# Side chains at the interface of a minibinder and a Helicobacter protein

The surface covered by the binder was a patchwork of loops, strands and short stretches of helix, with charged and polar side chains set among hydrophobic ones. It belonged to a pyridoxamine 5'-phosphate oxidase N-terminal domain-containing protein from Helicobacter. The starting design, a 67-residue minibinder, met it mainly through an N-terminal loop and the first helix. All structures and binding effects below were computed, not measured.

Target sequence: MEKLQEIMSFLESNRIQIFSTSVDNKPVSRPIGSAALCNGRIWYCMNNDKPMFKQLQDNPNVCICVCGSDFSWIRIYARVVFSDDKLIKNMYMQRPNSSFKSVDDPRFSVFYLSEIRAEIHIKGETKVIEID

Starting binder: GVEENDGGVSPYEIGIHMLEQRIRYLNRVKKELKEKGKSSKKVEKLIKEAKKAKKKVEKEMKEAQKQ

In silico complex, binder last:
Amino acid sequence: MEKLQEIMSFLESNRIQIFSTSVDNKPVSRPIGSAALCNGRIWYCMNNDKPMFKQLQDNPNVCICVCGSDFSWIRIYARVVFSDDKLIKNMYMQRPNSSFKSVDDPRFSVFYLSEIRAEIHIKGETKVIEID
Amino acid sequence: GVEENDGGVSPYEIGIHMLEQRIRYLNRVKKELKEKGKSSKKVEKLIKEAKKAKKKVEKEMKEAQKQ
Repeated sequence: MEKLQEIMSFLESNRIQIFSTSVDNKPVSRPIGSAALCNGRIWYCMNNDKPMFKQLQDNPNVCICVCGSDFSWIRIYARVVFSDDKLIKNMYMQRPNSSFKSVDDPRFSVFYLSEIRAEIHIKGETKVIEID
Repeated sequence: GVEENDGGVSPYEIGIHMLEQRIRYLNRVKKELKEKGKSSKKVEKLIKEAKKAKKKVEKEMKEAQKQ
């Protein structure tokens, strides 16, 4: 939990990260802003009719990168795991800018990060956090 | 598609994020100036302007959502 909280504290302070997926062994990136820590996992939500969803079905390995305003930055390698978790979906619906109206919306997908390796770069030092 | 960011982030959210990061940076500069006994008045003005701009983008986002 302390390791996850350290990673999540960085993501909360830097809400929009660059999330990278693969298409035929080539990287594709976009901004993402739905990171949340709940029940011992870092979760994201997305609309599953977007290209990113198929990309993650084809290859669940991702890289997440963000620079902080204090000139720190983090790089996270992970494997995504989709889950039809109604508690997590309800959490996202409670957020003020949620576009999902029901936990049963067929486009509503949530996933968490597994096999996490995070590199936190602060003041010229690198800290590595691994969570299995 | 091309209509929406496939990560679910709108241009308004990008703008708000950028302004939040600018405010955090400027607050750090303000703290350093105060610790050195230097005037922070110019930086305080920039912070006020960034906060005002952020509020404007938030209002525009709310208006766009009502459509």

Each mutant was made from the best design so far, called the parent, and compared with it. Mutations always refer to the binder.

1. E4→D/G7→L changed two loop residues. E4 had grazed target K50, and G7 had lain lightly against target R30, P31, I32 and M52. In simulations of the complex, this mutant was predicted to bind far less favorably than the parent. No reliable binding mode emerged. Leucine may have been too bulky for a site that had held only glycine, although the mutations were not tested separately.

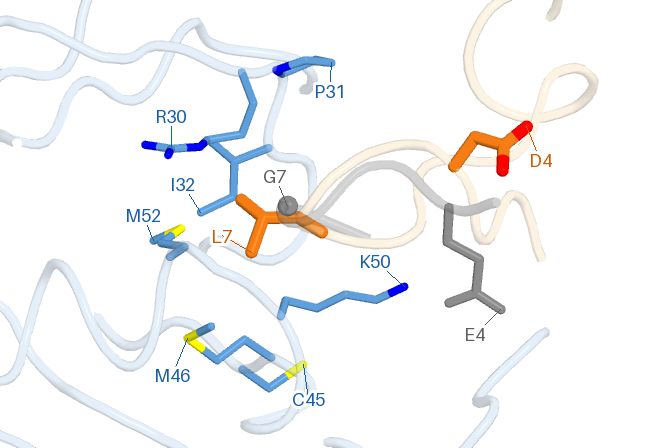
Binder G7→L/E4→D near target R30, P31, I32, K50 and M52, with old side chains gray, new ones orange and target residues blue. The close-ups each come from a single predicted structure, whose polar contacts are dashed; only those that persist from model to model count as bonds in the text.

2. D6→I/E20→A replaced two acids. Loop residue D6 had nestled against target R30, K50, P51 and M52, forming a salt bridge to R30 and a hydrogen bond to the M52 backbone. E20, in helix 1, had paired with target R15. With these mutations, the predicted association deteriorated sharply. The binder could not be placed with confidence, plausibly because neither hydrophobic replacement could balance an arginine's charge.

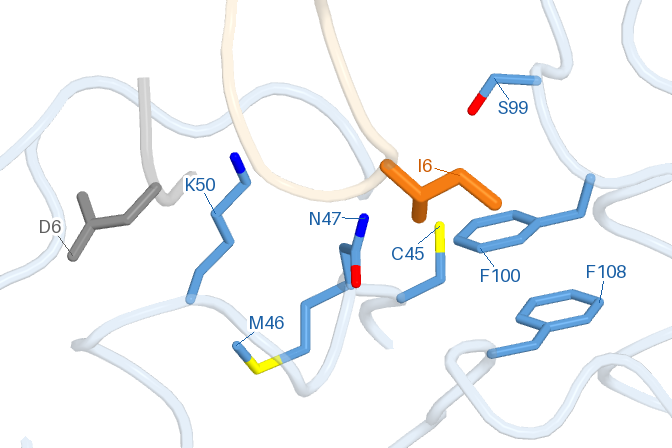
D6→I, laid onto the parent's pose, near target M46, N47, K50 and F100.

3. E4→F/Q65→F put aromatic rings in the loop and helix 2, where the old residues had only brushed target K50 and N97, respectively. Predicted binding was about level with the parent, which was retained. F4 still grazed K50, while F65 rested against N97. The closer contact brought no evident net gain.

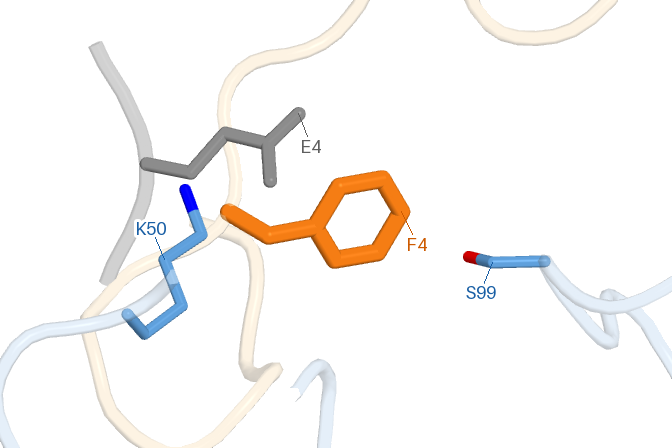
E4→F beside target K50 and S99.

4. N5→E/G7→V altered two loop residues that had lightly touched target R30 and P31, with G7 also skirting target I32 and M52. The mutant was computed to bind much less favorably than the parent. Its position on the target was uncertain. Branched valine could have crowded the target or restricted a backbone shape open to glycine, though the added acid may also have mattered.

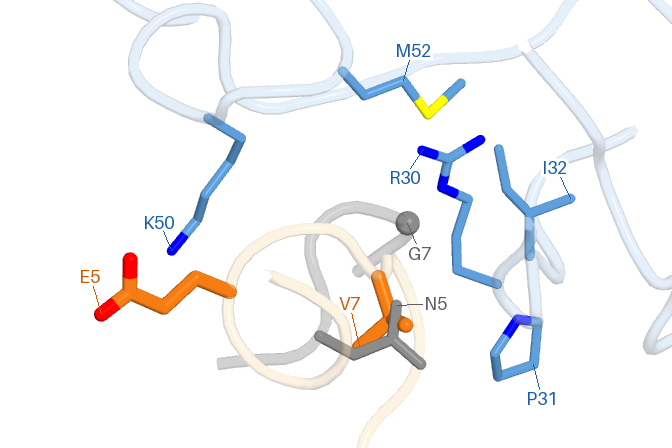
G7→V/N5→E near target R30, P31, I32 and M52.

5. G7→F/V9→M enlarged the same glycine and lengthened loop residue V9, which had sat against target I16, P31 and I32. The modelled association weakened greatly. No dependable pose was found. Every mutant with a side chain at position 7 had now fared badly, suggesting a need for glycine, but each had carried a second mutation.

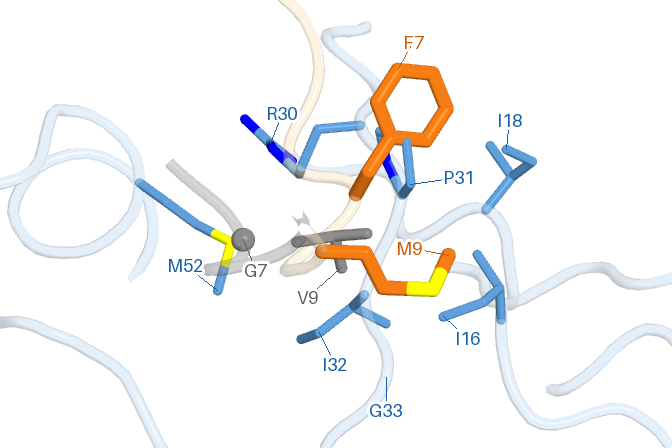
G7→F/V9→M, laid onto the parent's pose, near target I16, R30, P31 and I32.

6. V9→A/Q65→W trimmed the valine lying on target I16, P31 and I32 and enlarged the glutamine at the edge of target N97. Predicted binding fell far below the parent's. The complex had no well-defined arrangement. Since position 65 had accepted phenylalanine, the loss of valine's hydrophobic contact was the likelier cause, although tryptophan is larger still.

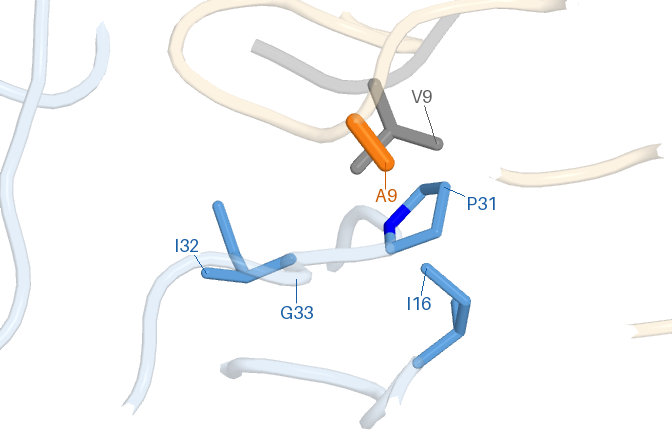
V9→A beside target I16, P31, I32 and G33.

7. D6→Y/R24→L removed the aspartate paired with target R30 and a helix 1 arginine that had leaned on target S13 and hydrogen-bonded to its backbone. In simulation, the mutant was predicted to bind far less favorably than the parent. It settled into no trustworthy pose. Tyrosine lacked the negative charge and leucine had no side-chain hydrogen-bond donor, so either loss could have been responsible.

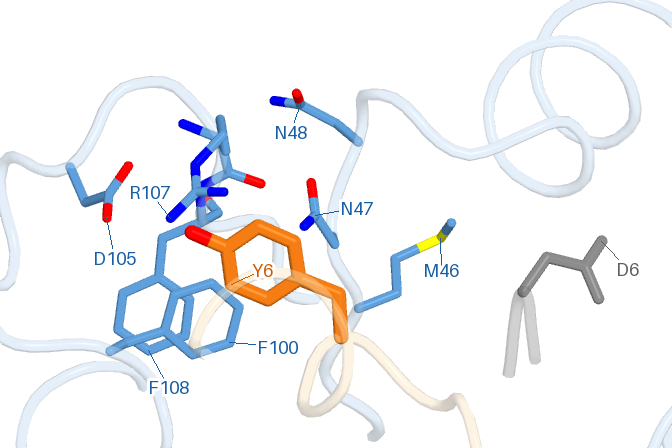
D6→Y, laid onto the parent's pose, near target M46, N47, F100 and F108.

8. H17→Y/R24→K changed two helix 1 residues. H17 had rested on target N14 and I16, and R24 had engaged target S13. With this pair, the predicted association improved, and the mutant became the parent. Y17 reached target R15 as well as N14 and I16, while K24 kept the bond to the S13 backbone. Binder V9 lost its contact with target I16. The larger ring probably covered this loop better, though lysine's share was not isolated.

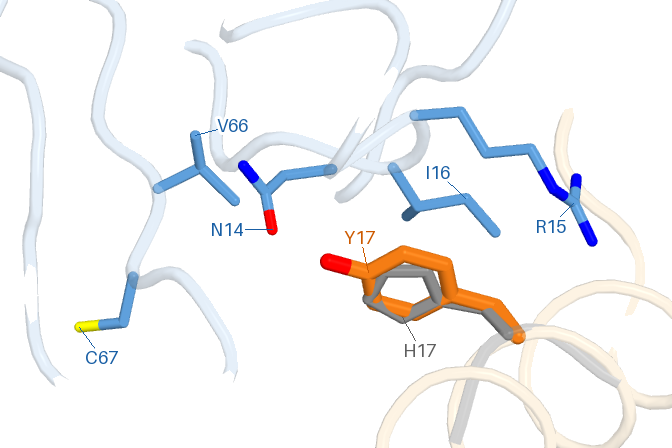
H17→Y beside target N14, R15 and I16.

9. D6→M/R28→K replaced the partner of target R30 and a helix 1 arginine that had lain against target D70 and hydrogen-bonded to the target S69 backbone. Computed binding dropped steeply. No convincing complex was obtained. Lysine preserved the charge at position 28, whereas methionine erased it at position 6, making the lost salt bridge the stronger suspect.

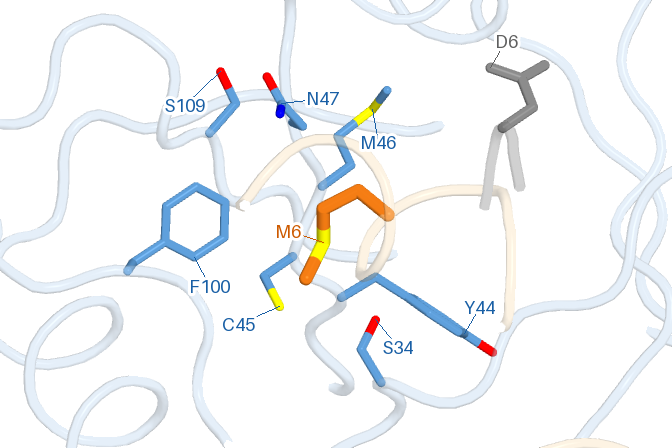
D6→M, laid onto the parent's pose, near target Y44, M46, N47 and F100.

10. Q21→L/K24→T changed two hydrogen-bonding residues in helix 1. Q21 had bonded to target N14, and K24 to the target S13 backbone. The modelled mutant bound much less favorably than the parent. Both bonds disappeared, and the new residues merely skimmed target S69. Leucine's side chain could not hydrogen-bond, and threonine was probably too short to reach.

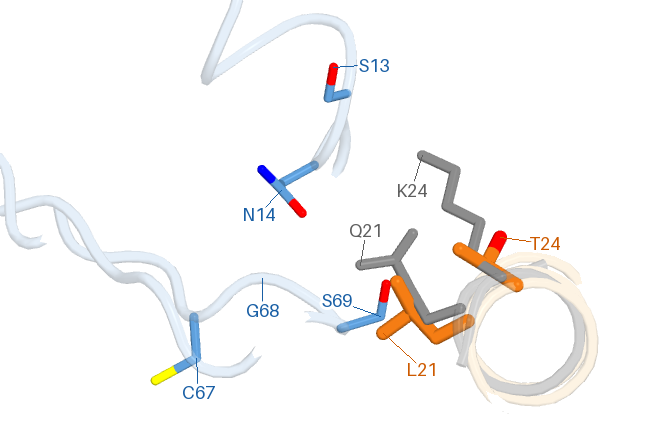
Q21→L/K24→T near target S13, N14 and S69.

11. Y17→H/R28→I restored histidine where tyrosine had covered target N14, R15 and I16, and replaced the arginine at target S69 and D70. The association was predicted to deteriorate. H17 lost R15, and I28 kept the D70 contact without the S69 bond. Binder V9 regained target I16, and binder Q21 added bonds to target S69 and the S13 backbone, but these evidently did not compensate. The result fitted a preference for tyrosine, arginine or both.

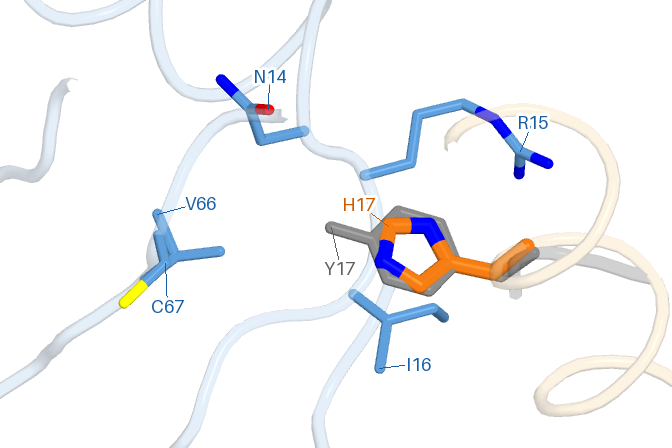
Y17→H beside target N14, R15 and I16.

12. Y17→F/Q21→K removed the hydroxyl from the ring lying along target N14, R15 and I16, and exchanged the amide bonded to N14 for an amine. Predicted binding was down heavily against the parent. The binder's placement became unreliable. A positive charge near target R15 may have been unwelcome, or the hydroxyl may have mattered.

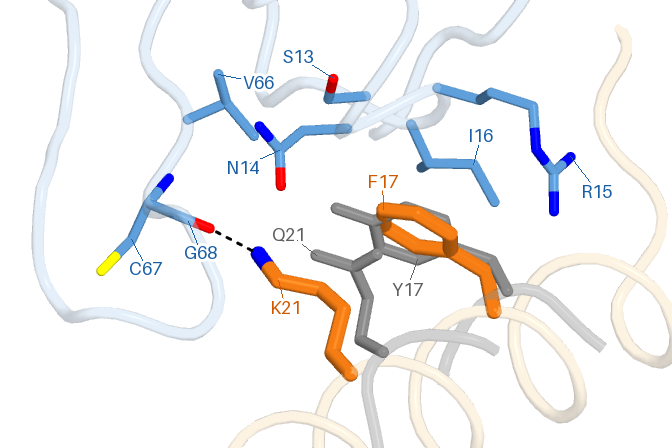
Y17→F/Q21→K near target S13, N14, R15 and I16.

13. I14→V/E20→P altered helix 1, where I14 had grazed target I16 and P31, and E20 had formed a salt bridge with target R15. In simulation, this mutant was predicted to bind far less favorably than the parent. No credible pose remained. Proline removed the charge and, lacking a backbone NH, probably disrupted the helix, a more drastic change than shortening isoleucine.

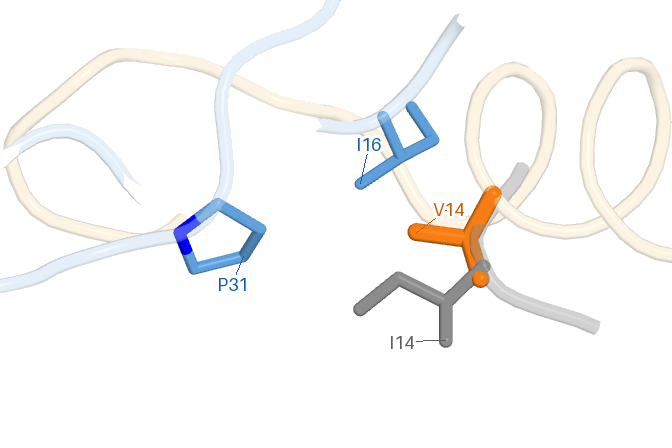
I14→V beside target I16 and P31.

14. Q21→S/Q65→R shortened the glutamine bonded to target N14 and put a positive charge on the fringe of target N97. The computed association weakened. S21 only brushed target S69, and R65 stayed marginal at N97. Serine was polar but probably too short to bridge the gap that glutamine had spanned.

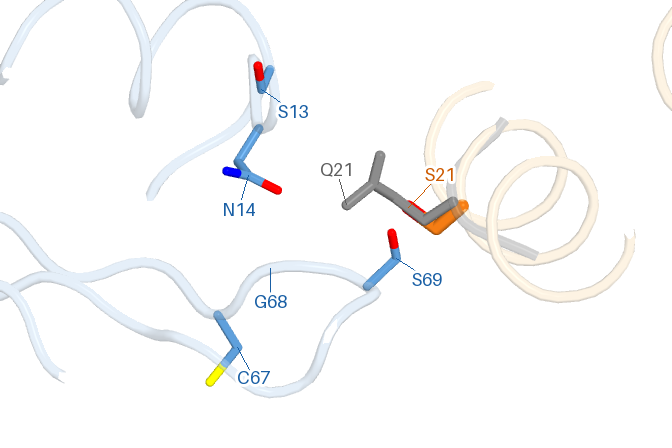
Q21→S near target S13, N14 and S69.

15. D6→V/R28→Q neutralized both the aspartate engaging target R30, P51 and M52 and the arginine at target S69 and D70. Predicted binding fell sharply. V6 just reached target P31, and Q28 hardly met D70. Binder V9 and Q21 gained contacts with target I16 and S69, respectively, but these apparently could not make up for the lost polar interactions.

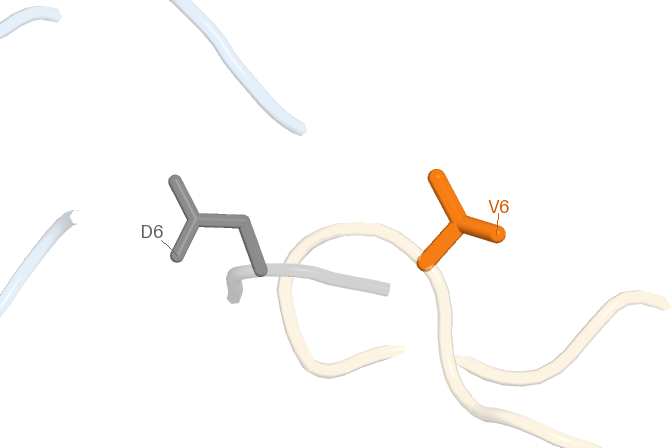
D6→V, with the old binder laid onto the new pose and no target residue close enough to draw.

16. E4→K/M61→F reversed the charge of a loop residue whose backbone had bonded to target K50, and replaced a helix 2 methionine that had grazed target N97. The mutant was predicted to bind more favorably and became the parent. K4 hydrogen-bonded to target S99, and F61 settled against N97. Either contact could have helped, as lysine offered a long-reaching donor and phenylalanine a broad, flat face.

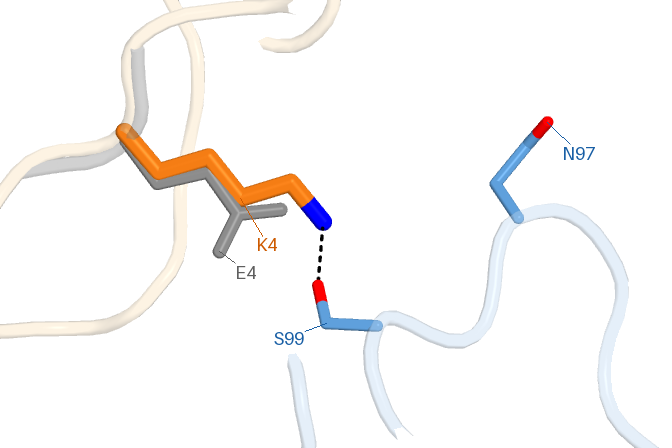
E4→K near target N97 and S99.

17. Y17→W/F61→Y modified the rings lying on target N14, R15 and I16 and on target N97, respectively. The modelled association declined. W17 kept only I16, while Y61 still met N97 and binder V9 regained target I16. Tryptophan's fused rings probably fitted the loop less well than tyrosine, although the new hydroxyl at position 61 could have contributed.

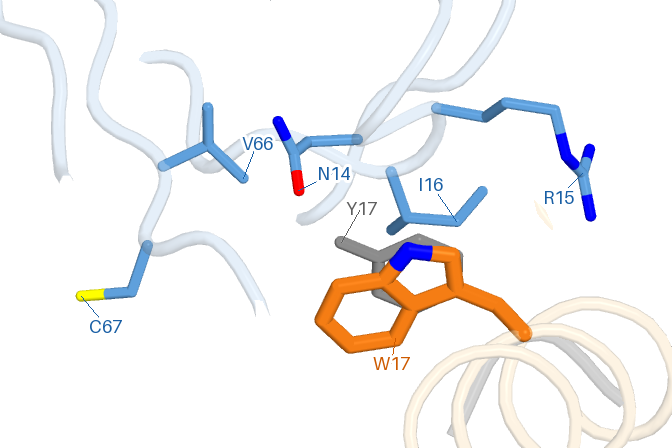
Y17→W beside target N14, R15 and I16.

18. N5→G/P11→R removed a loop asparagine that had come to hydrogen-bond with the target P31 backbone, and a helix 1 proline with no lasting target contact. Predicted binding rose, and this mutant became the parent. G5 only grazed target K50, and R11 found no steady partner. Binder D6 traded contact with target K50 for P51, and binder V9 lost target P31. These contacts did not explain the gain, which may have reflected greater backbone freedom.

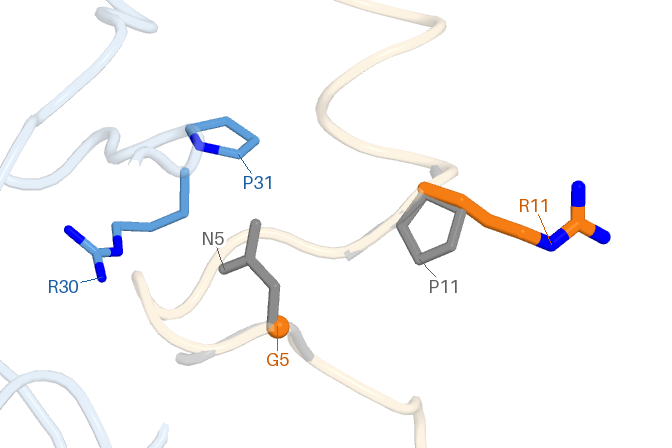
N5→G/P11→R near target R30 and P31.

19. D6→S/I16→L replaced the aspartate bonded to target R30 and the M52 backbone, along with a helix 1 isoleucine that had brushed target R15. In simulation, the mutant was predicted to bind less favorably than the parent. S6 made only glancing contacts with target R30, M46, K50, P51 and M52, while L16 remained peripheral. Small, polar serine may have suited the site better than the hydrophobic replacements, but it could not supply the salt bridge.

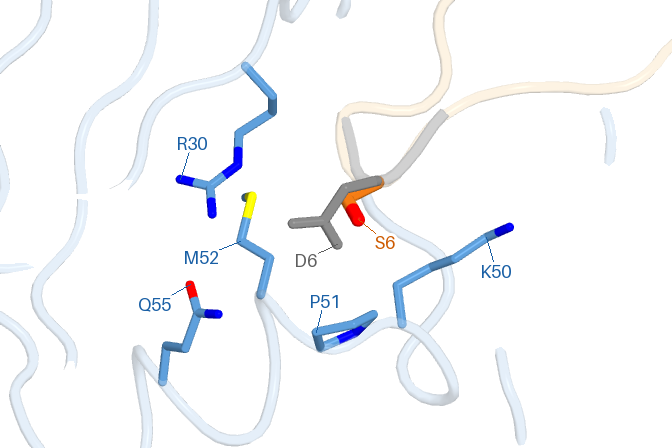
D6→S near target R30, K50, P51 and M52.

The best design was mutant 18, which carried E4→K/N5→G/P11→R/H17→Y/R24→K/M61→F. It was predicted to bind far better than the starting design, with a confidently modelled interface.

Final binder: GVEKGDGGVSRYEIGIYMLEQRIKYLNRVKKELKEKGKSSKKVEKLIKEAKKAKKKVEKEFKEAQKQ

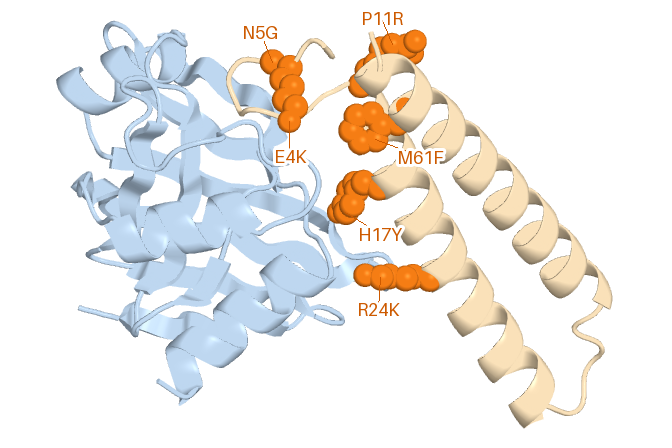
The whole final complex, with the target pale blue, the binder pale orange and side chains that differ from the start shown as orange spheres.

Because mutations came in pairs, the preferences of single positions remained inferences. In the binder's loop, the predictions most consistently favored aspartate at 6, paired with target R30 and bonded to the target M52 backbone. They also favored glycine at 7 and valine at 9, against target I32. Along helix 1, they favored tyrosine at 17 over target N14, R15 and I16, glutamate at 20 opposite target R15, glutamine at 21 for target N14, and a long donor such as lysine at 24 for the target S13 backbone. Binder R28 lay against target D70, and binder Y25, never varied, against target F71.

At the edges, the favored design placed lysine at 4 to reach target S99, with phenylalanine at 61 and glutamine at 65 beside target N97. Glycine at 5 and arginine at 11 were favored together, for no clear reason at the interface. The predictions argued against removing the acids at 6 and 20, adding bulk at 7, putting tryptophan at 17 or proline in mid-helix, and using short or nonpolar side chains at 21, 24 and 28.